# Shaping a nanobody against a Flexivirga lipoyl-binding protein

The target is a lipoyl-binding domain-containing protein from Flexivirga, and the sequence used here may be just one domain of it. The binding site is built largely from strands and loops, where small hydrophobic side chains lie among acidic groups and exposed backbone.

Target sequence: MGRSLYAVPRALTAPHISGEVDPSTTGGITAPFGGVVTFGVAEGDRVQQGDVLATIEAMKLEAALTAPRSGRIRRLAVADLATVEGGDILLEIE

Starting nanobody: QVQLQESGGGLVQPGGSLRLSCAASGTIHKYSTLGWYRQAPGKERELVASIFSSGHANYAESVEGRFTISRDNVKNTLYLQMNSLKPEDTAMYYCRDRFSGSWGQGTQVTVSS

This is the structural model for those sequences.
Amino acid sequence: MGRSLYAVPRALTAPHISGEVDPSTTGGITAPFGGVVTFGVAEGDRVQQGDVLATIEAMKLEAALTAPRSGRIRRLAVADLATVEGGDILLEIE
Amino acid sequence: QVQLQESGGGLVQPGGSLRLSCAASGTIHKYSTLGWYRQAPGKERELVASIFSSGHANYAESVEGRFTISRDNVKNTLYLQMNSLKPEDTAMYYCRDRFSGSWGQGTQVTVSS
């Protein structure tokens, strides 16, 4: 019964995960794990480091994916509410 | 489900000011980006301003320096302060919650001498 992670109050913010750039792409930001993605940005939006780009929900976990640097959203690589796997390209920042 | 209601529009002379409000019923996701959009007759709806959960705001070039977006998470309300209004700002103004995809019904802003 002693599961400390289950004691986290709902008032705490979900973990923020800085987006990782896929080195094989020009600014492609990858999913940190598999889940359903909901975008908070659109193509053409300007972002700063730390701005929330999307949330990814898996099972009972939700994380906020944040911009690793300033830039402009060049494109969204998957549809809103898509199911993705870890490592999938979600969007590109130029 | 989030329902949005805009208010604060009206008729104002060039150079005047208006403050738009968008009240949300229900819970806005704490990480959602909120925005104001506008649509003039015969034109496509365009982004005017957006505000991230971090507080970072973006503005269209045509309004930068004149408009200020803000959000009050306690009152669950989004604001757009519009100063130095021009006839080109005449449009129906809508608020949007990007995570839910919800739109408000709109509030008309008319800038005319």

Every structure and binding effect described here is a computed prediction, and nothing has been measured. Residues are numbered sequentially along each chain, without an antibody numbering scheme. Each mutant is made from, and compared with, the best design so far, called the parent. The changes fall in the nanobody's three binding loops, CDR1, CDR2 and CDR3.

## 1. Position 98 in CDR3

With glutamine in place of Arg98, the predicted interaction is undermined. The parent's arginine forms a salt bridge with the target's Asp45, whereas the mutant cannot be placed reliably on the target. Glutamine is polar but neutral, so losing the charge pair is a likely cause. Arginine stays.

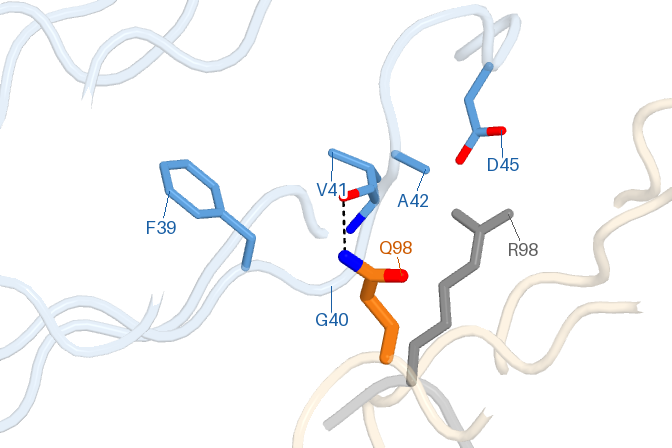
Glutamine (orange) in place of the binder's Arg98 (gray), with target residues including Gly40 and Asp45 in blue. The close-ups each come from a single predicted structure, whose polar contacts are dashed; some don't hold up in repeat predictions, and the text doesn't count them.

## 2. Position 52 in CDR2

The binder bearing isoleucine in place of Phe52 is predicted to underperform the parent. Phenylalanine rests against the target's Val41, Val47 and Asp51, and without it no dependable binding arrangement emerges. Isoleucine is also hydrophobic, which suggests that this patch needs the ring's reach or flat shape. The parent is kept.

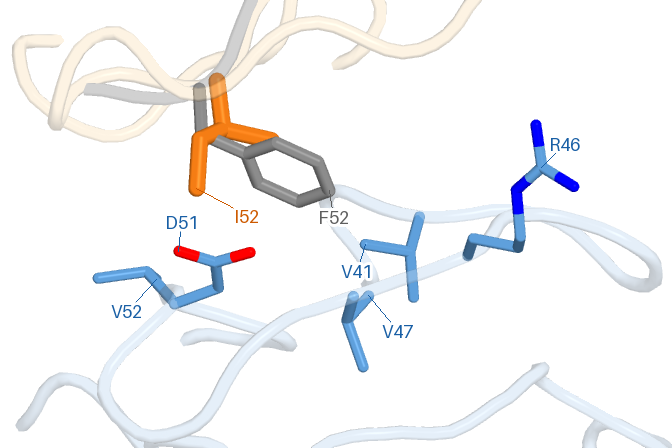
Isoleucine in place of Phe52, near the target's Val41, Val47 and Asp51.

## 3. Position 31 in CDR1

As a result of putting aspartate in place of Tyr31, predicted affinity increases greatly. Tyrosine lies against the target's Ala14, His16, Val52 and Ala64, hydrogen bonding to His16 and the Ala14 backbone. Aspartate gives up Ala14 but keeps the rest. Its compact carboxylate may be a better partner for the histidine, or may let the loop settle more comfortably. This mutant becomes the parent.

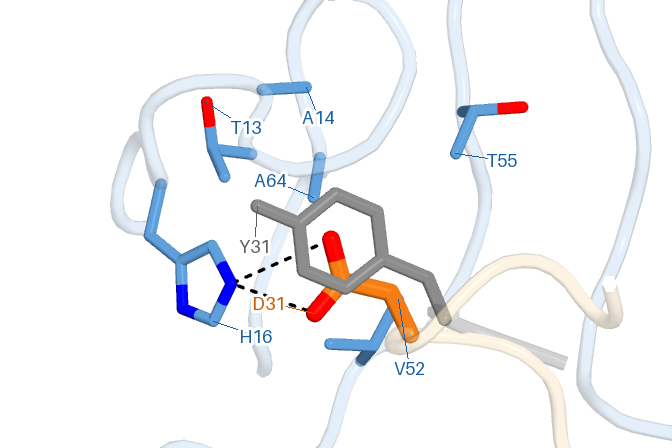
Aspartate in place of Tyr31, near the target's Ala14, His16, Val52 and Ala64.

## 4. Positions 27 in CDR1 and 99 in CDR3

Per the model, binding with isoleucine in place of Thr27 and histidine in place of Phe99 moves upward relative to the parent. Position 27 makes no lasting contact with the target before or after. Phe99 covers the target's Thr38, Phe39, Gly40 and Thr55, while histidine meets only Thr55. The contacts do not explain the gain, and neither change can be credited separately. Both are carried forward.

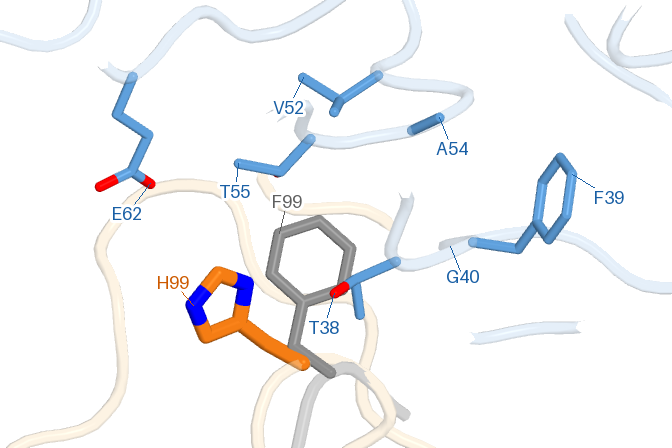
Histidine in place of Phe99, near the target's Thr38, Phe39, Gly40 and Thr55.

## 5. Position 53 in CDR2

Due to asparagine in place of Ser53, the modelled interaction is weakened. Serine only grazes the target's Val52, and asparagine brushes both Val52 and His16. Such faint contacts offer little explanation, though the larger amide may crowd the spot where the binder's Asp31 sits. Serine is retained.

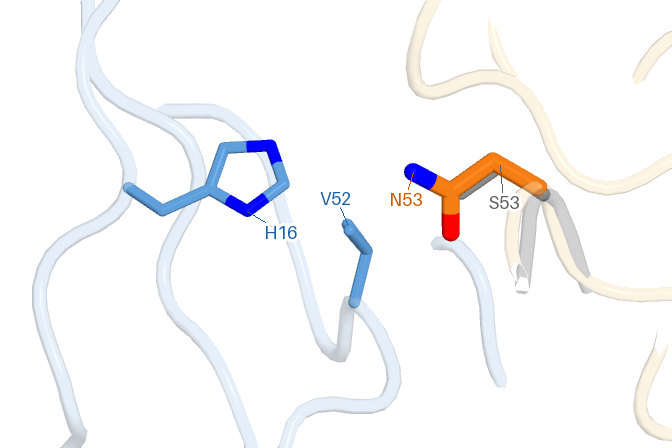
Asparagine in place of Ser53, near the target's His16 and Val52.

## 6. Positions 31 in CDR1 and 58 in CDR2

The binder bearing isoleucine in place of Asp31 and histidine in place of Asn58 is expected to fall far short of the parent. In the parent, Asp31 hydrogen bonds to the target's His16, and Asn58 to the backbone of the target's Arg46. The mutant's placement is too uncertain to assign contacts. Isoleucine's side chain cannot hydrogen bond, and histidine may fit poorly against that backbone, so either could be responsible. Neither is kept.

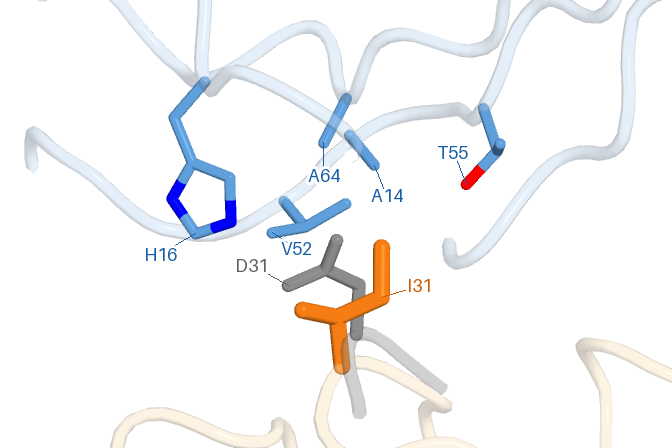
Isoleucine in place of Asp31, overlaid on the parent's pose near the target's His16, Val52 and Ala64.

## 7. Position 98 in CDR3

As a result of glutamine in place of Arg98, now in the updated parent, computed affinity decreases sharply. Here arginine touches the target's Gly40 and hydrogen bonds to its backbone, besides pairing with Asp45. Glutamine again leaves the complex poorly defined. Seeing this in two backgrounds strengthens the case for a long, positive side chain, and arginine remains.

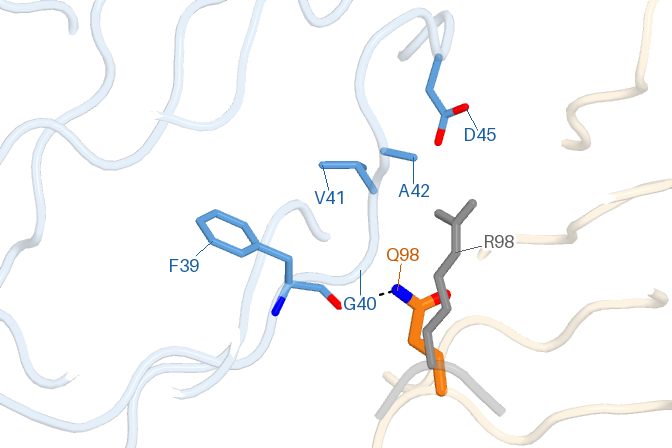
Glutamine in place of Arg98, near the target's Gly40 and Asp45.

## 8. Position 54 in CDR2

Per the model, threonine in place of Ser54 moves binding upward from the parent's level. Both residues hydrogen bond to the target's Asp51, and elsewhere the binder's Lys30 gains a contact with the target's Thr13. Threonine keeps the hydroxyl and adds a methyl branch, which may steady the hydrogen bond by limiting motion. This mutant is the new parent.

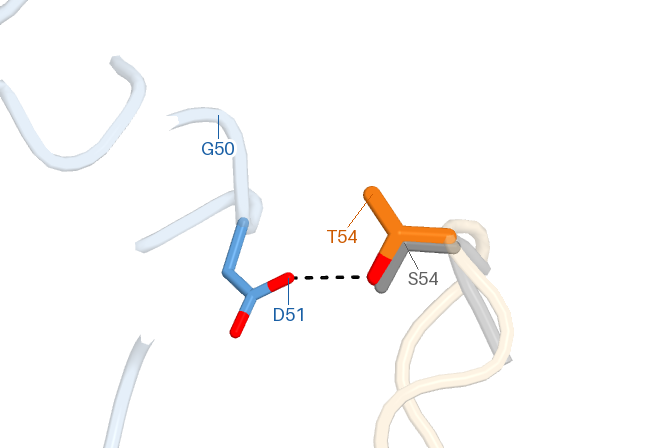
Threonine in place of Ser54, near the target's Gly50 and Asp51.

## 9. Position 56 in CDR2

Due to arginine in place of His56, the predicted interaction is severely undermined. Histidine fits against the target's Arg46, Val47, Gln48 and Asp51, and hydrogen bonds to the last. Arginine might seem a natural partner for that aspartate, yet it yields no trustworthy bound structure. It may be too long, or be repelled by the target's Arg46. Histidine stays.

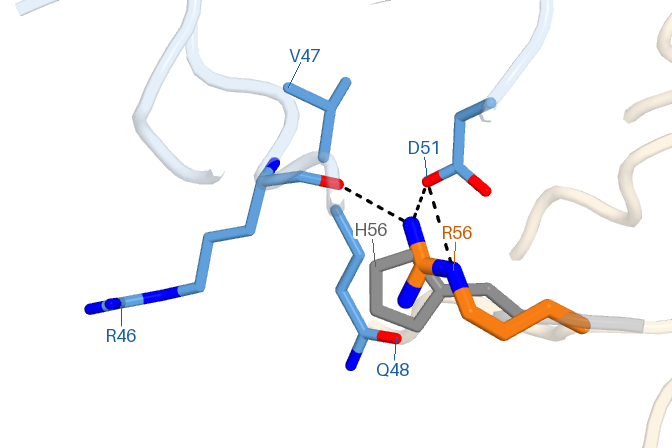
Arginine in place of His56, near the target's Arg46, Val47, Gln48 and Asp51.

## 10. Position 31 in CDR1

The binder bearing tyrosine in place of Asp31, a return to the starting residue, is predicted to underperform the parent by a wide margin. The ring contacts the target's His16, Val52, Thr55 and Ala64, but the hydrogen bond to His16 disappears. The binder's neighbouring Lys30 also loses its hold on the target's Leu12, Thr13 and Ala14 backbone. Aspartate, which is kept, may therefore help partly by letting its neighbour reach the target.

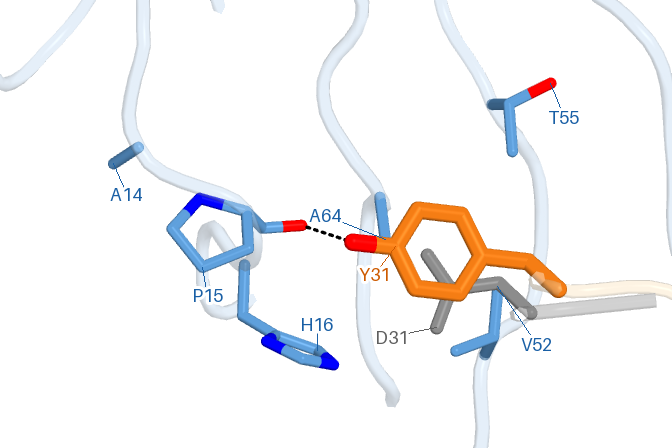
Tyrosine in place of Asp31, near the target's His16, Val52, Thr55 and Ala64.

## 11. Position 98 in CDR3

As a result of glycine in place of Arg98, expected affinity drops steeply. Glycine has no side chain to reach the target's Asp45 or Gly40 backbone, and the model finds no convincing way to seat the mutant. Extra loop flexibility could add to the cost. The change is discarded.

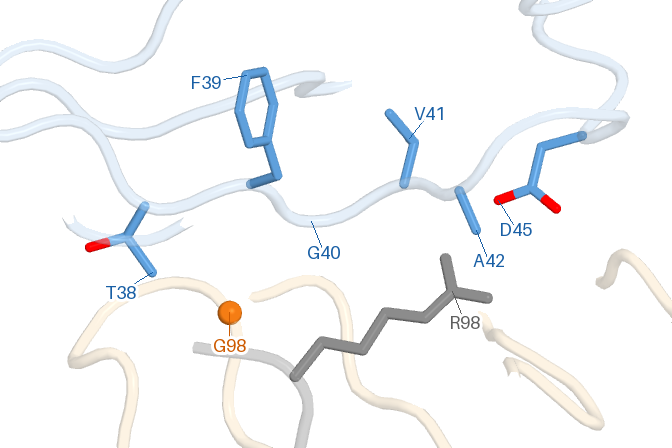
Glycine in place of Arg98, near the target's Gly40 and Asp45.

## 12. Position 29 in CDR1

Per the model, binding with serine in place of His29 moves far below the parent's. Histidine touches the target's Ala11 and Glu62 and hydrogen bonds to the glutamate, while serine, probably too short, makes no persistent contact. The binder's Lys30 also parts from the target's Leu12 and Ala14, suggesting that His29 helps anchor this stretch of loop. The parent stands.

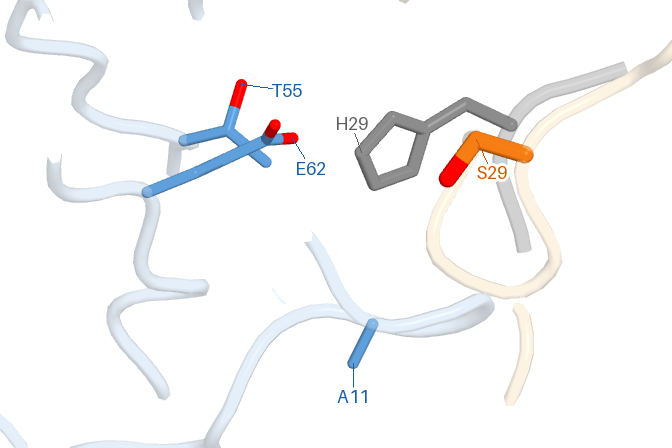
Serine in place of His29, near the target's Ala11 and Glu62.

## 13. Position 52 in CDR2

With isoleucine in place of Phe52 in the current parent, the computed interaction is greatly weakened. Isoleucine still meets the target's Asp51 but misses Val41 and Val47. The binder's Asn58 also stops packing against the target's Arg46, and the binder's Arg98 loses its salt bridge. The ring thus appears to help seat both CDR2 and CDR3, and it is retained.

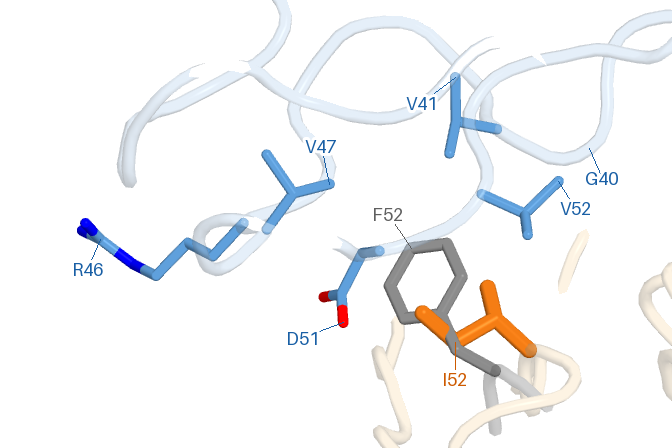
Isoleucine in place of Phe52, near the target's Val41, Arg46, Val47 and Asp51.

## 14. Position 54 in CDR2

The binder bearing lysine in place of Thr54 underperforms the parent in the prediction. The hydrogen bond to the target's Asp51 gives way to a glancing contact with Gly50, and the binder's Lys30 slips off the target's Leu12 and Thr13. A nearby opposite charge does not guarantee a salt bridge, and a short hydroxyl seems better placed here. Threonine stays.

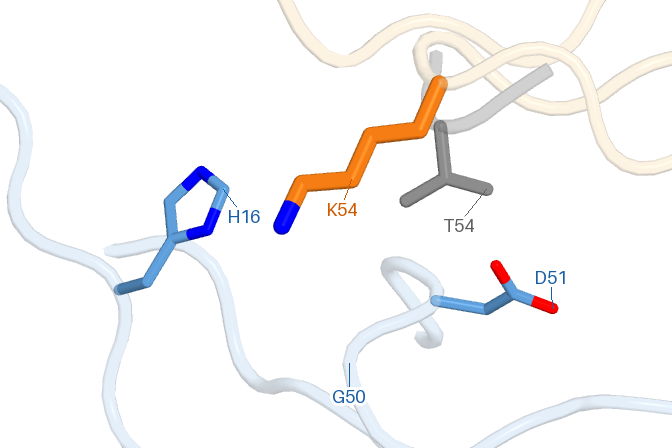
Lysine in place of Thr54, near the target's Gly50 and Asp51.

## 15. Positions 98 and 99 in CDR3

As a result of tyrosine in place of Arg98 and phenylalanine in place of His99, modelled affinity decreases. Tyrosine leans on the target's Gly40 but makes neither arginine's backbone hydrogen bond nor its salt bridge. Phenylalanine spreads over the target's Thr38, Phe39, Gly40, Ala54 and Thr55, but lacks the hydrogen bond to Thr55 that histidine makes in this parent. The binder's His29 and Lys30 lose contacts too. Broader packing apparently fails to repay these losses, though the two changes cannot be separated. Both are dropped.

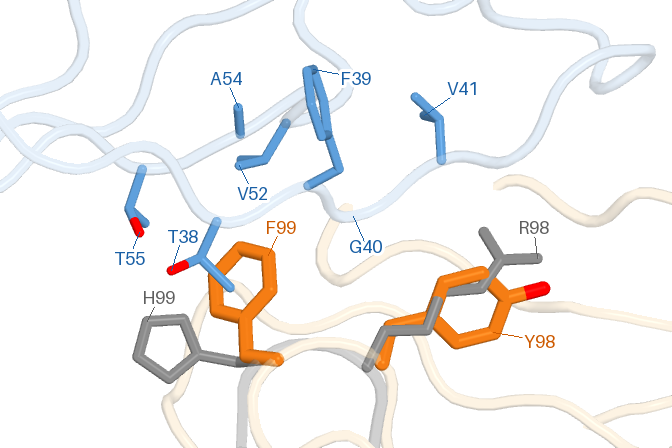
Tyrosine in place of Arg98 and phenylalanine in place of His99, near the target's Thr38, Gly40 and Thr55.

## 16. Positions 56 in CDR2 and 99 in CDR3

Per the model, binding with tyrosine in place of His56 and asparagine in place of His99 moves sharply downward from the parent's. The histidines hydrogen bond to the target's Asp51 and Thr55, respectively, and the mutant has no well-defined position on the target. Tyrosine may be too bulky, or asparagine may pack too little, but their shares of the loss are unknown. Both histidines remain.

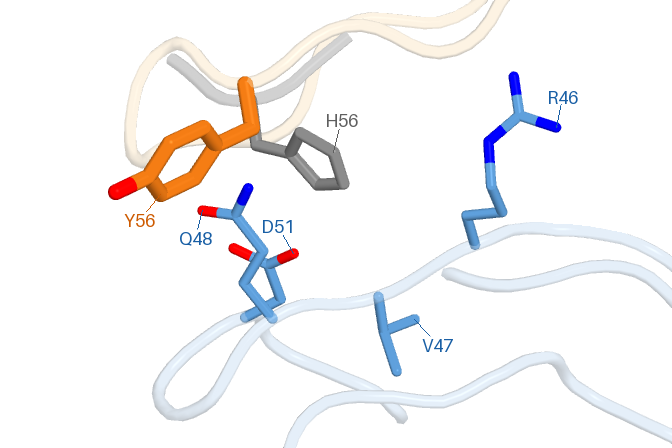
Tyrosine in place of His56, overlaid on the parent's pose near the target's Arg46, Val47, Gln48 and Asp51.

## 17. Position 31 in CDR1

Due to proline in place of Asp31, the predicted interaction is badly undermined. Proline cannot reproduce aspartate's hydrogen bond to the target's His16, and its ring restricts the backbone, possibly distorting CDR1. No reliable complex emerges to tell these effects apart. Aspartate is kept.

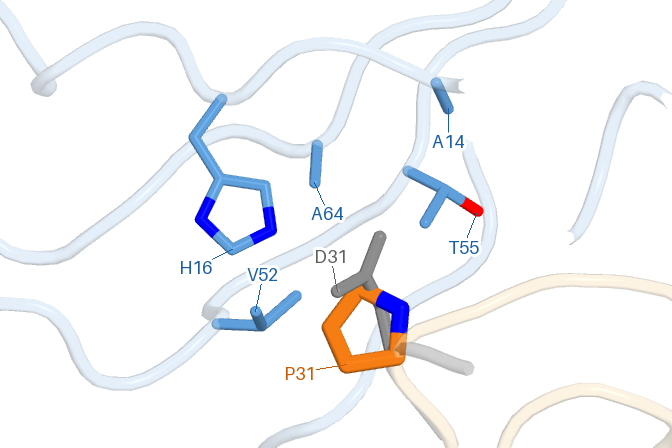
Proline in place of Asp31, overlaid on the parent's pose near the target's His16, Val52 and Ala64.

## The final design and what the target wants

The best design overall is mutant 8, which carries isoleucine in place of Thr27, aspartate in place of Tyr31, threonine in place of Ser54 and histidine in place of Phe99. It is predicted to bind far better than the starting nanobody, and its interface is modelled with confidence.

Final sequence: QVQLQESGGGLVQPGGSLRLSCAASGIIHKDSTLGWYRQAPGKERELVASIFSTGHANYAESVEGRFTISRDNVKNTLYLQMNSLKPEDTAMYYCRDRHSGSWGQGTQVTVSS

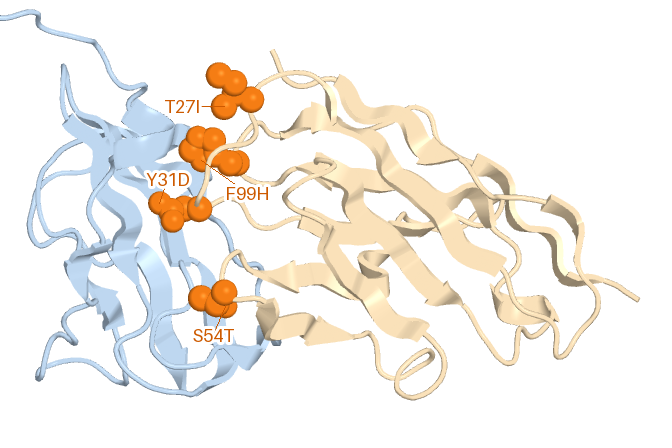
The final complex, with the target in pale blue, the binder in pale orange and the side chains that differ from the start as orange spheres.

In CDR1, the predictions favor histidine at 29, reaching the target's Glu62, and a compact aspartate at 31, bonding to the target's His16. Both seem to help the binder's Lys30 lie along the target's Leu12 to Ala14.

In CDR2, they favor an aromatic ring at 52 over the target's Val41 and Val47, a small residue at 53, and threonine at 54 and histidine at 56 as hydrogen bond partners for the target's Asp51.

In CDR3, they favor arginine at 98, whose length and charge let it engage both the target's Asp45 and Gly40 backbone. The binder's His99 bonds to the target's Thr55, but its predicted benefit is shown only together with isoleucine at 27. The binder's Thr33 and Asn58 also bond to target backbone, though neither is tested alone.

The predictions argue against removing the charge at 98, trading the ring at 52 for a branched chain, shortening 29, or putting tyrosine or proline at 31. They also discourage long, positive side chains at 54 and 56, despite the nearby acid. Overall, they favor well-placed polar partners around one aromatic contact over simply covering more surface.